Scientist: The site on this salmonid immunoglobulin subtype domain-containing protein is mostly strand surface, with acidic and basic side chains among leucines and tyrosines. How can a nanobody cover the greasy parts while satisfying the charges?

The target is: MEAVFGLVLVMLTGVSHATDMVTTCNATHNSSRCSVVLNGTLNLQLMTNASGCELLFKKNLIDGPTLIFSLKRNQVTFRGTSEKRSKFFINNGTLRLTNVERTDSGQYLAEIYDSNGLLLGTRRVQLDIEGK

The starting nanobody is: QVQLQESGGGLVQAGGSLRLTCALSERISDIDRLGWFRQPPGKEREFVASLQIILDRTHYTDSVKGRFTISRDNAENTLYLQMNSLKTEDTAVYYCAARGLFSSGDLYGFDYWGQGTQVTVSS

Structure prediction before any mutation:
Amino acid sequence: MEAVFGLVLVMLTGVSHATDMVTTCNATHNSSRCSVVLNGTLNLQLMTNASGCELLFKKNLIDGPTLIFSLKRNQVTFRGTSEKRSKFFINNGTLRLTNVERTDSGQYLAEIYDSNGLLLGTRRVQLDIEGK
Amino acid sequence: QVQLQESGGGLVQAGGSLRLTCALSERISDIDRLGWFRQPPGKEREFVASLQIILDRTHYTDSVKGRFTISRDNAENTLYLQMNSLKTEDTAVYYCAARGLFSSGDLYGFDYWGQGTQVTVSS
Repeated sequence: MEAVFGLVLVMLTGVSHATDMVTTCNATHNSSRCSVVLNGTLNLQLMTNASGCELLFKKNLIDGPTLIFSLKRNQVTFRGTSEKRSKFFINNGTLRLTNVERTDSGQYLAEIYDSNGLLLGTRRVQLDIEGK
Repeated sequence: QVQLQESGGGLVQAGGSLRLTCALSERISDIDRLGWFRQPPGKEREFVASLQIILDRTHYTDSVKGRFTISRDNAENTLYLQMNSLKTEDTAVYYCAARGLFSSGDLYGFDYWGQGTQVTVSS
């Protein structure tokens, strides 16, 4: 009775932890590596405040690079298949990606510009997806 | 492969105008920045102007600000450089260039180059 009950509880707790996992990654440096659990949520901070900035966030793919989102005039525009799972919070420069999938793994590049178009910096992010 | 071909160069008197054209291949969807460079006689190639396609932002070297305008026609896959109030110092071979979407973060690094077109400004 106790062993069977304990096994069931562990299974339910494990499934619940995987789907509730939120990972916050500080990617405000030039290069970062982040790990996030499959089906979890990633909060990827690219800068402390993106207000008034312009931003390009891109992903390197085997068959060619793609634009994930852009920021211009405080307007965020998403491109690509992850749009429905993505939100960018301008005031803390953070991309939230929910229900992370295996295909979200890879290399990303952020290019950050001031309001005059001068490059302020870049962020390279390697995203790894953990779990089965 | 992106291919670029310049045209519109020639001989023009100082104070005159000239419009350079750069035809791009059908594969421009991988490109996020376009630019113009020039090589004056006996000098190294130097930056003139660039256009960030996604942000619609232009940059100019100081010596051409207010005189040159970079633009493009999305429907025709064509980049332009309108050059007004030309000076003898603008004499050079002009090159168009393109930067790939996932370049390694060097804002001024360009991956694809045209063959060049001669512009000669006489007094």

Colleague: We can judge each candidate against the parent sequence, the best design so far. All structures and outcomes here come from computation, not from an assay. Numbering is sequential along each chain, not by an antibody scheme.

Scientist: What's the likely effect of L55→M, in the binder's CDR2?

Colleague: Likely a loss in binding. L55 rests against target E54, L56 and Y113, and its backbone hydrogen-bonds to target K72. The candidate has no reliable pose; perhaps flexible methionine fills that space less well than branched leucine.

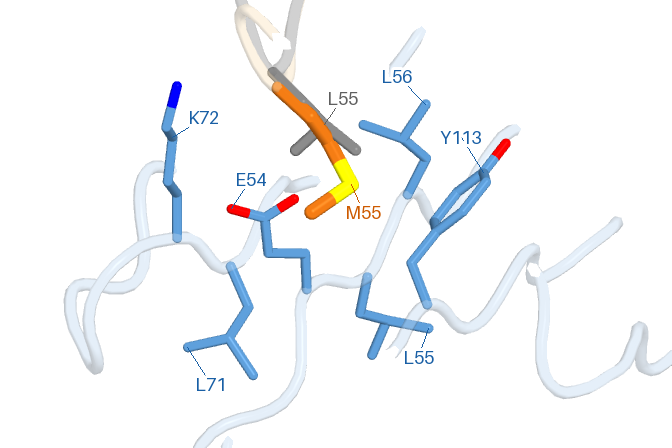
L55→M near target E54, L56 and Y113, with the old side chain gray, the new one orange and target residues blue. Only one of the repeated predictions is pictured each time, with dashes for its possible hydrogen bonds; some don't hold up in repeat predictions, and the text doesn't count them.

Scientist: Is F102→V, in CDR3, worth pursuing?

Colleague: No, it's predicted to bind far worse. The ring lies against target K58, K59, N60, P65, Q107, Y108 and L109. Valine is probably too small to span that patch, and the placement becomes uncertain.

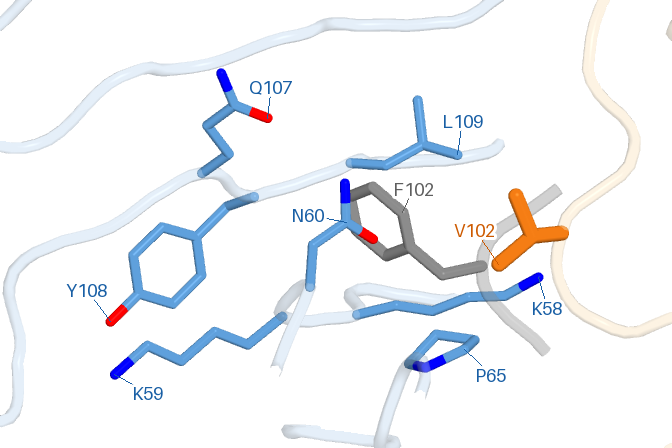
F102→V among target K58, P65, Y108 and L109.

Scientist: Does combining R57→Y in CDR2 with L101→Y and S104→E in CDR3 tighten the hold?

Colleague: Seemingly not; the modelled grip loosens greatly. R57 forms a salt bridge with target E54, which tyrosine cannot. L101 sits against target K58, P65 and T66, while S104 only grazes target R124. Without a dependable pose, the blame can't be divided.

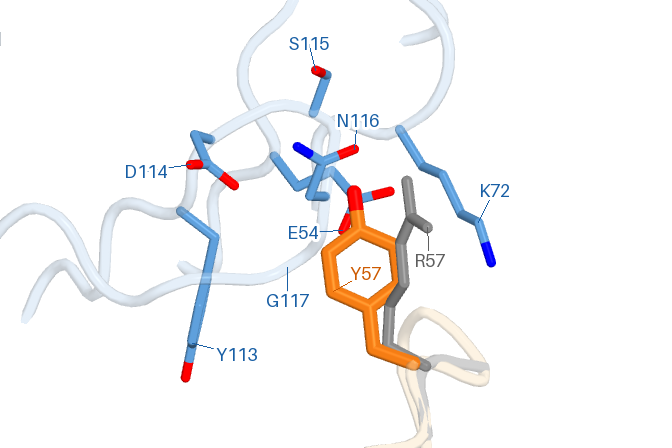
R57→Y near target E54, S115 and N116.

Scientist: What should we expect from R33→N in CDR1, with I54→H and F102→G?

Colleague: Likely a large loss in binding, with no settled pose. R33 merely brushes target Y113, but I54 covers target L56 and L67, and glycine removes the ring at 102. Losing hydrophobic contact is a plausible cause, though no substitution is isolated.

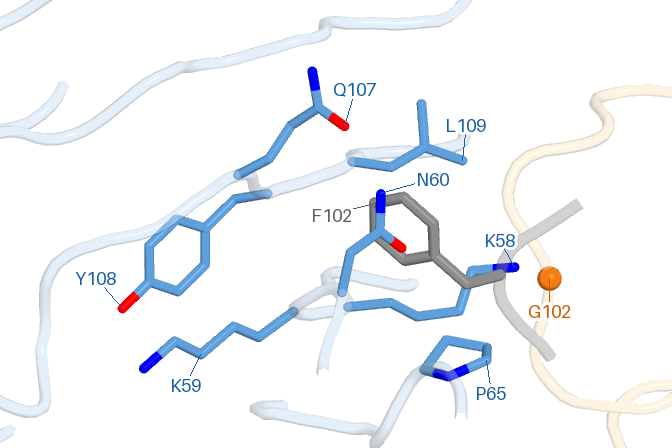
F102→G among target K58, P65 and L109.

Scientist: Is R57→E alone worth pursuing?

Colleague: No, predicted binding is far worse, and the pose is doubtful. Besides pairing with target E54, arginine hydrogen-bonds to the backbone of target S115. Glutamate presumably turns attraction into repulsion.

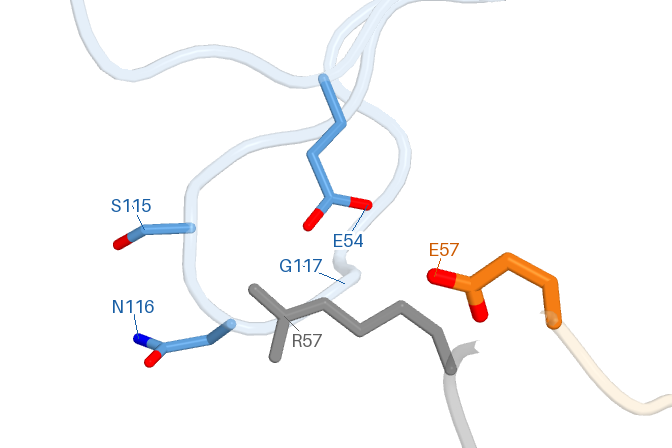
R57→E near target E54 and S115.

Scientist: Does R57→E with L55→N and CDR3's R99→P hold on more tightly?

Colleague: Seemingly not; the computed grip is much weaker, with no trustworthy pose. Asparagine makes a hydrophobic contact polar, and proline removes R99's salt bridge to target E111. The charge reversal could suffice alone, so we learn little about the others.

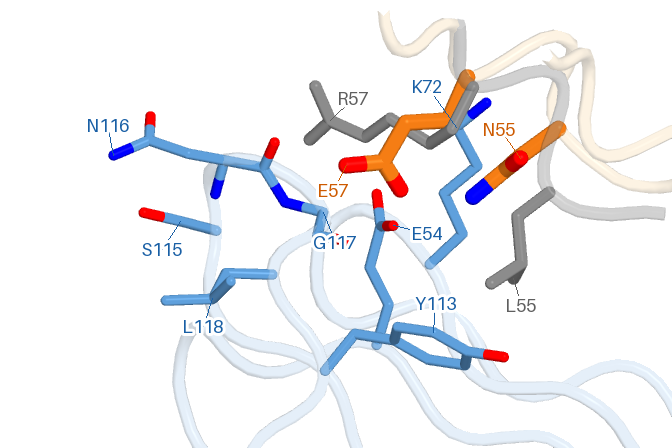
L55→N and R57→E near target E54, K72 and Y113.

Scientist: What's the likely effect of I28→T, in CDR1?

Colleague: Likely a gain in binding, so it enters the parent sequence. Neither residue steadily touches the target. Binder L101 newly reaches target L67, but the contacts don't show why.

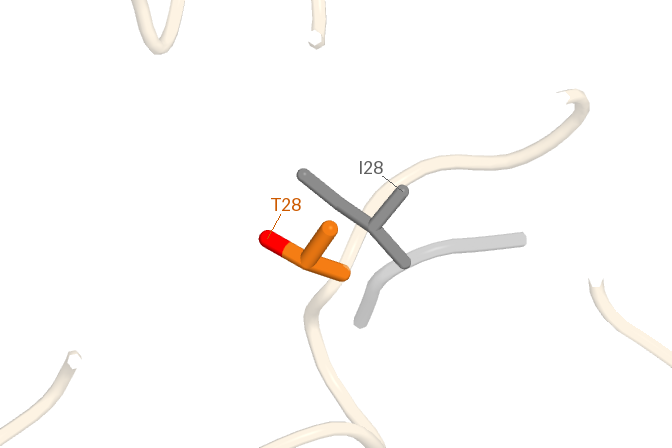
I28→T, with no target residue close enough to be drawn.

Scientist: Are F102→W and Y108→H, both in the binder's CDR3, worth pursuing?

Colleague: Yes, the pair is predicted to bind better, and both carry forward. Tryptophan meets the same target residues as phenylalanine, possibly covering them more fully. Binder position 108 makes no lasting contact either way, but may share the credit.

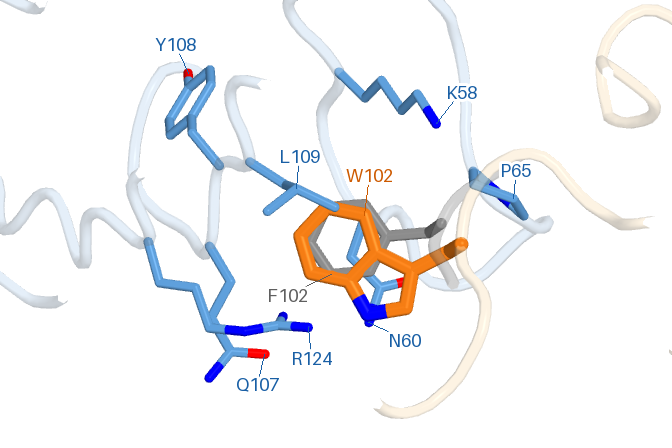
F102→W among target K58, P65, Y108 and L109.

Scientist: Does I54→L with CDR3's G105→L tighten the hold?

Colleague: Seemingly not; the predicted grip weakens sharply and the pose is unresolved. Leucine changes the branching against target L56 and L67, and adds bulk where glycine just skims target R124. Either could spoil the fit.

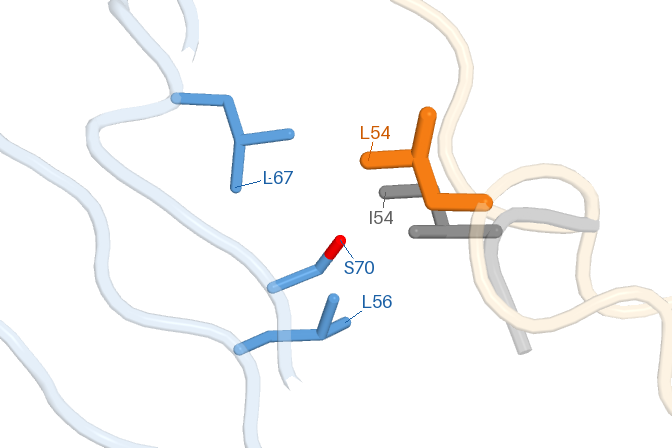
I54→L near target L56, L67 and S70.

Scientist: What's the likely effect of W102→Y?

Colleague: Likely a large loss in binding, without a credible pose. Phenylalanine and tryptophan both fit against target P65 and L109, so aromaticity seems insufficient. Tyrosine's hydroxyl may be buried without a partner.

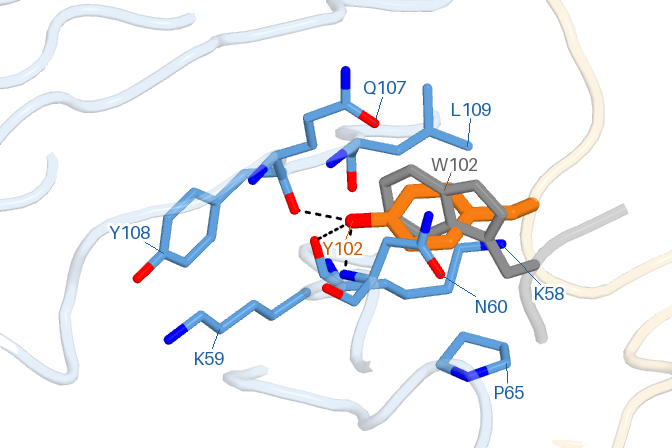
W102→Y among target K58, P65 and L109.

Scientist: Is G105→P worth pursuing?

Colleague: Yes, it's expected to bind better, and joins the parent sequence. Where glycine hardly meets the target, proline lies against target E111 and L119. Its ring may also stiffen CDR3 in a useful shape.

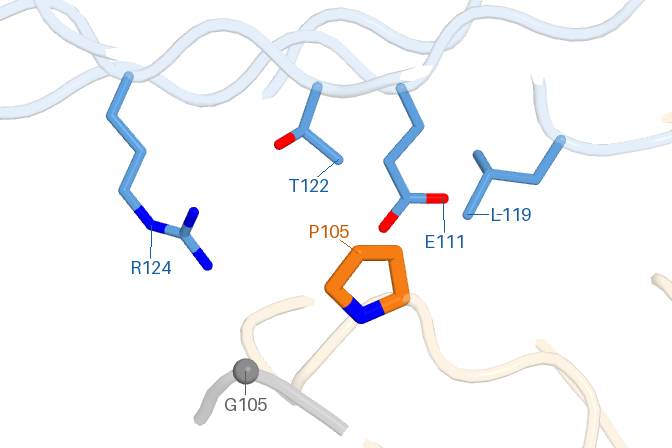
G105→P near target E111, L119 and T122.

Scientist: Does R57→I with L101→E hold on more tightly?

Colleague: Seemingly not; the modelled grip is far looser. Isoleucine still touches target E54, but loses the salt bridge and the S115 hydrogen bond. E101 gains a salt bridge to target K58, yet gives up the backbone hydrogen bond there and contact with target T66 and L67. The new ion pair apparently can't repay the combined losses.

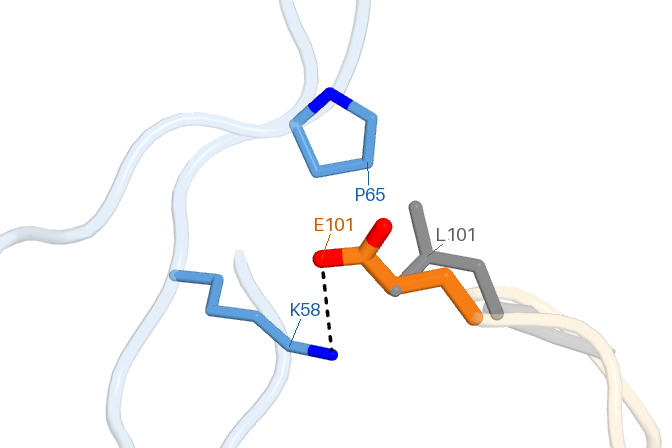
L101→E beside target K58 and P65.

Scientist: What's the likely effect of R57→K?

Colleague: Likely no real change in binding, so the parent sequence stays. Lysine keeps the bonds to target E54 and S115, suggesting that a positive, hydrogen-donating tip is what matters.

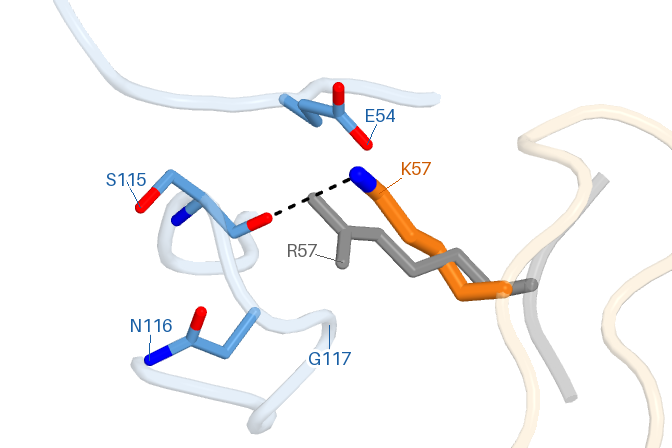
R57→K near target E54 and S115.

Scientist: Is the candidate with I54→K, R57→D and P105→T worth pursuing?

Colleague: No, it's predicted to bind far worse, with no convincing pose. It would put a charge against target L56 and L67, set an acid beside target E54, and remove the proline from target L119. Any of these might contribute.

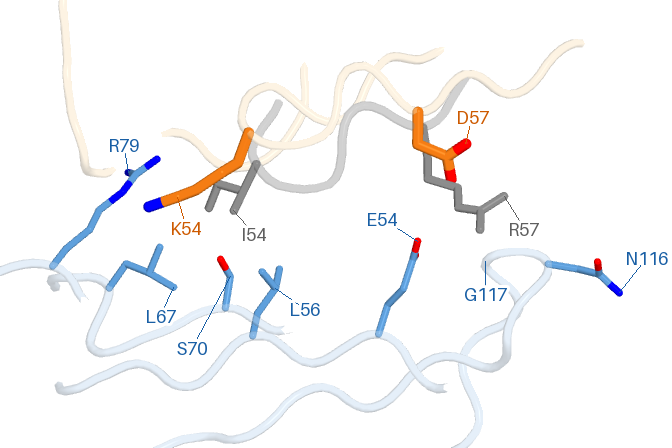
R57→D and I54→K near target E54, L56 and L67.

Scientist: Does L101→I with P105→E tighten the hold?

Colleague: Seemingly not; the computed grip slackens greatly, leaving the placement unclear. Isoleucine branches next to the backbone that bonds to target K58, and glutamate could repel target E111. The effects can't be separated.

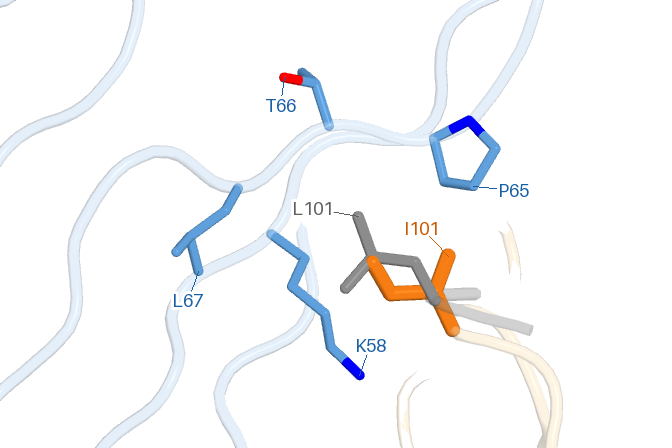
L101→I near target K58, P65, T66 and L67.

Scientist: What's the likely effect of Q52→H and R57→K in CDR2, with D106→E in CDR3?

Colleague: Likely a gain in binding, and all three carry forward. D106 has no steady contact, whereas the longer E106 hydrogen-bonds to target T122 and forms a salt bridge with target R124. H52 lightly touches target Y113 as well as L56, K57 keeps its bonds, and binder I54 and D56 gain bonds to target K72. Since R57→K alone is neutral, the other substitutions or the combination probably account for the gain.

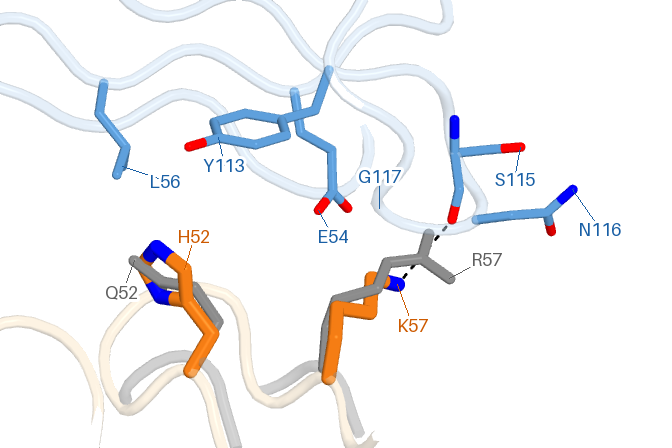
R57→K and Q52→H near target E54, L56, Y113 and S115.

Scientist: Are D56→E in CDR2 and G109→A in CDR3 worth pursuing?

Colleague: Not for binding; the prediction is about unchanged, and neither is kept. E56 preserves the salt bridge to target K72, and binder position 109 stays out of steady contact. E106 loses its bonds to target T122 and R124, so those may be dispensable.

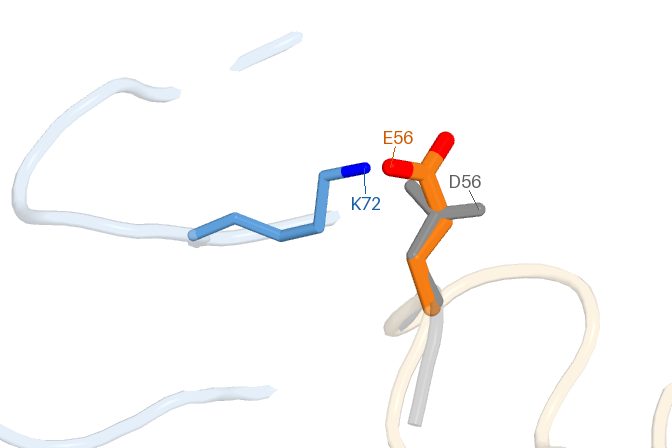
D56→E beside target K72.

Scientist: Does D56→E alone hold on more tightly?

Colleague: Seemingly not; the modelled grip stays similar, so D56 remains. Here glutamate scarcely touches target K72, suggesting that this salt bridge contributes little.

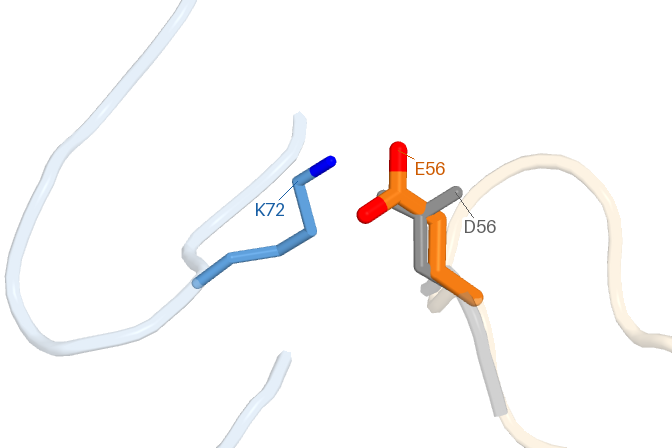
D56→E near target K72.

Scientist: Which design comes out best overall?

Colleague: The one carrying I28→T, Q52→H, R57→K, F102→W, G105→P, D106→E and Y108→H. It's predicted to bind far better than the start, with a confidently modelled interface.

Its sequence is: QVQLQESGGGLVQAGGSLRLTCALSERTSDIDRLGWFRQPPGKEREFVASLHIILDKTHYTDSVKGRFTISRDNAENTLYLQMNSLKTEDTAVYYCAARGLWSSPELHGFDYWGQGTQVTVSS

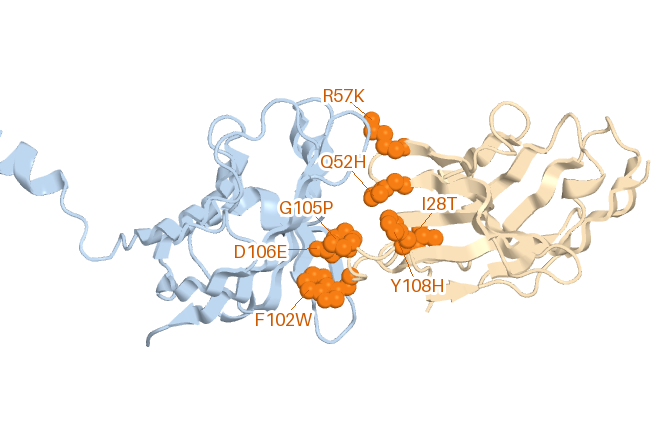
The whole final complex, with the target pale blue, the binder pale orange and side chains that differ from the start as orange spheres.

Scientist: So what does this target want from a binder?

Colleague: In CDR3, the predictions favor tryptophan or phenylalanine at 102, on the patch around target P65 and L109, and proline at 105, against target L119. In CDR2, they favor arginine or lysine at 57, facing target E54, and leucine at 55, against target L56 and Y113.

Binder I54 and L101 supply hydrophobic contact around target L67 and look worth keeping, though their replacements only appear in combinations. Acids at 56 and 106 can pair with target K72 and R124, but those bridges seem secondary. The predictions disfavor methionine at 55, an acid at 57, and a small residue or tyrosine at 102.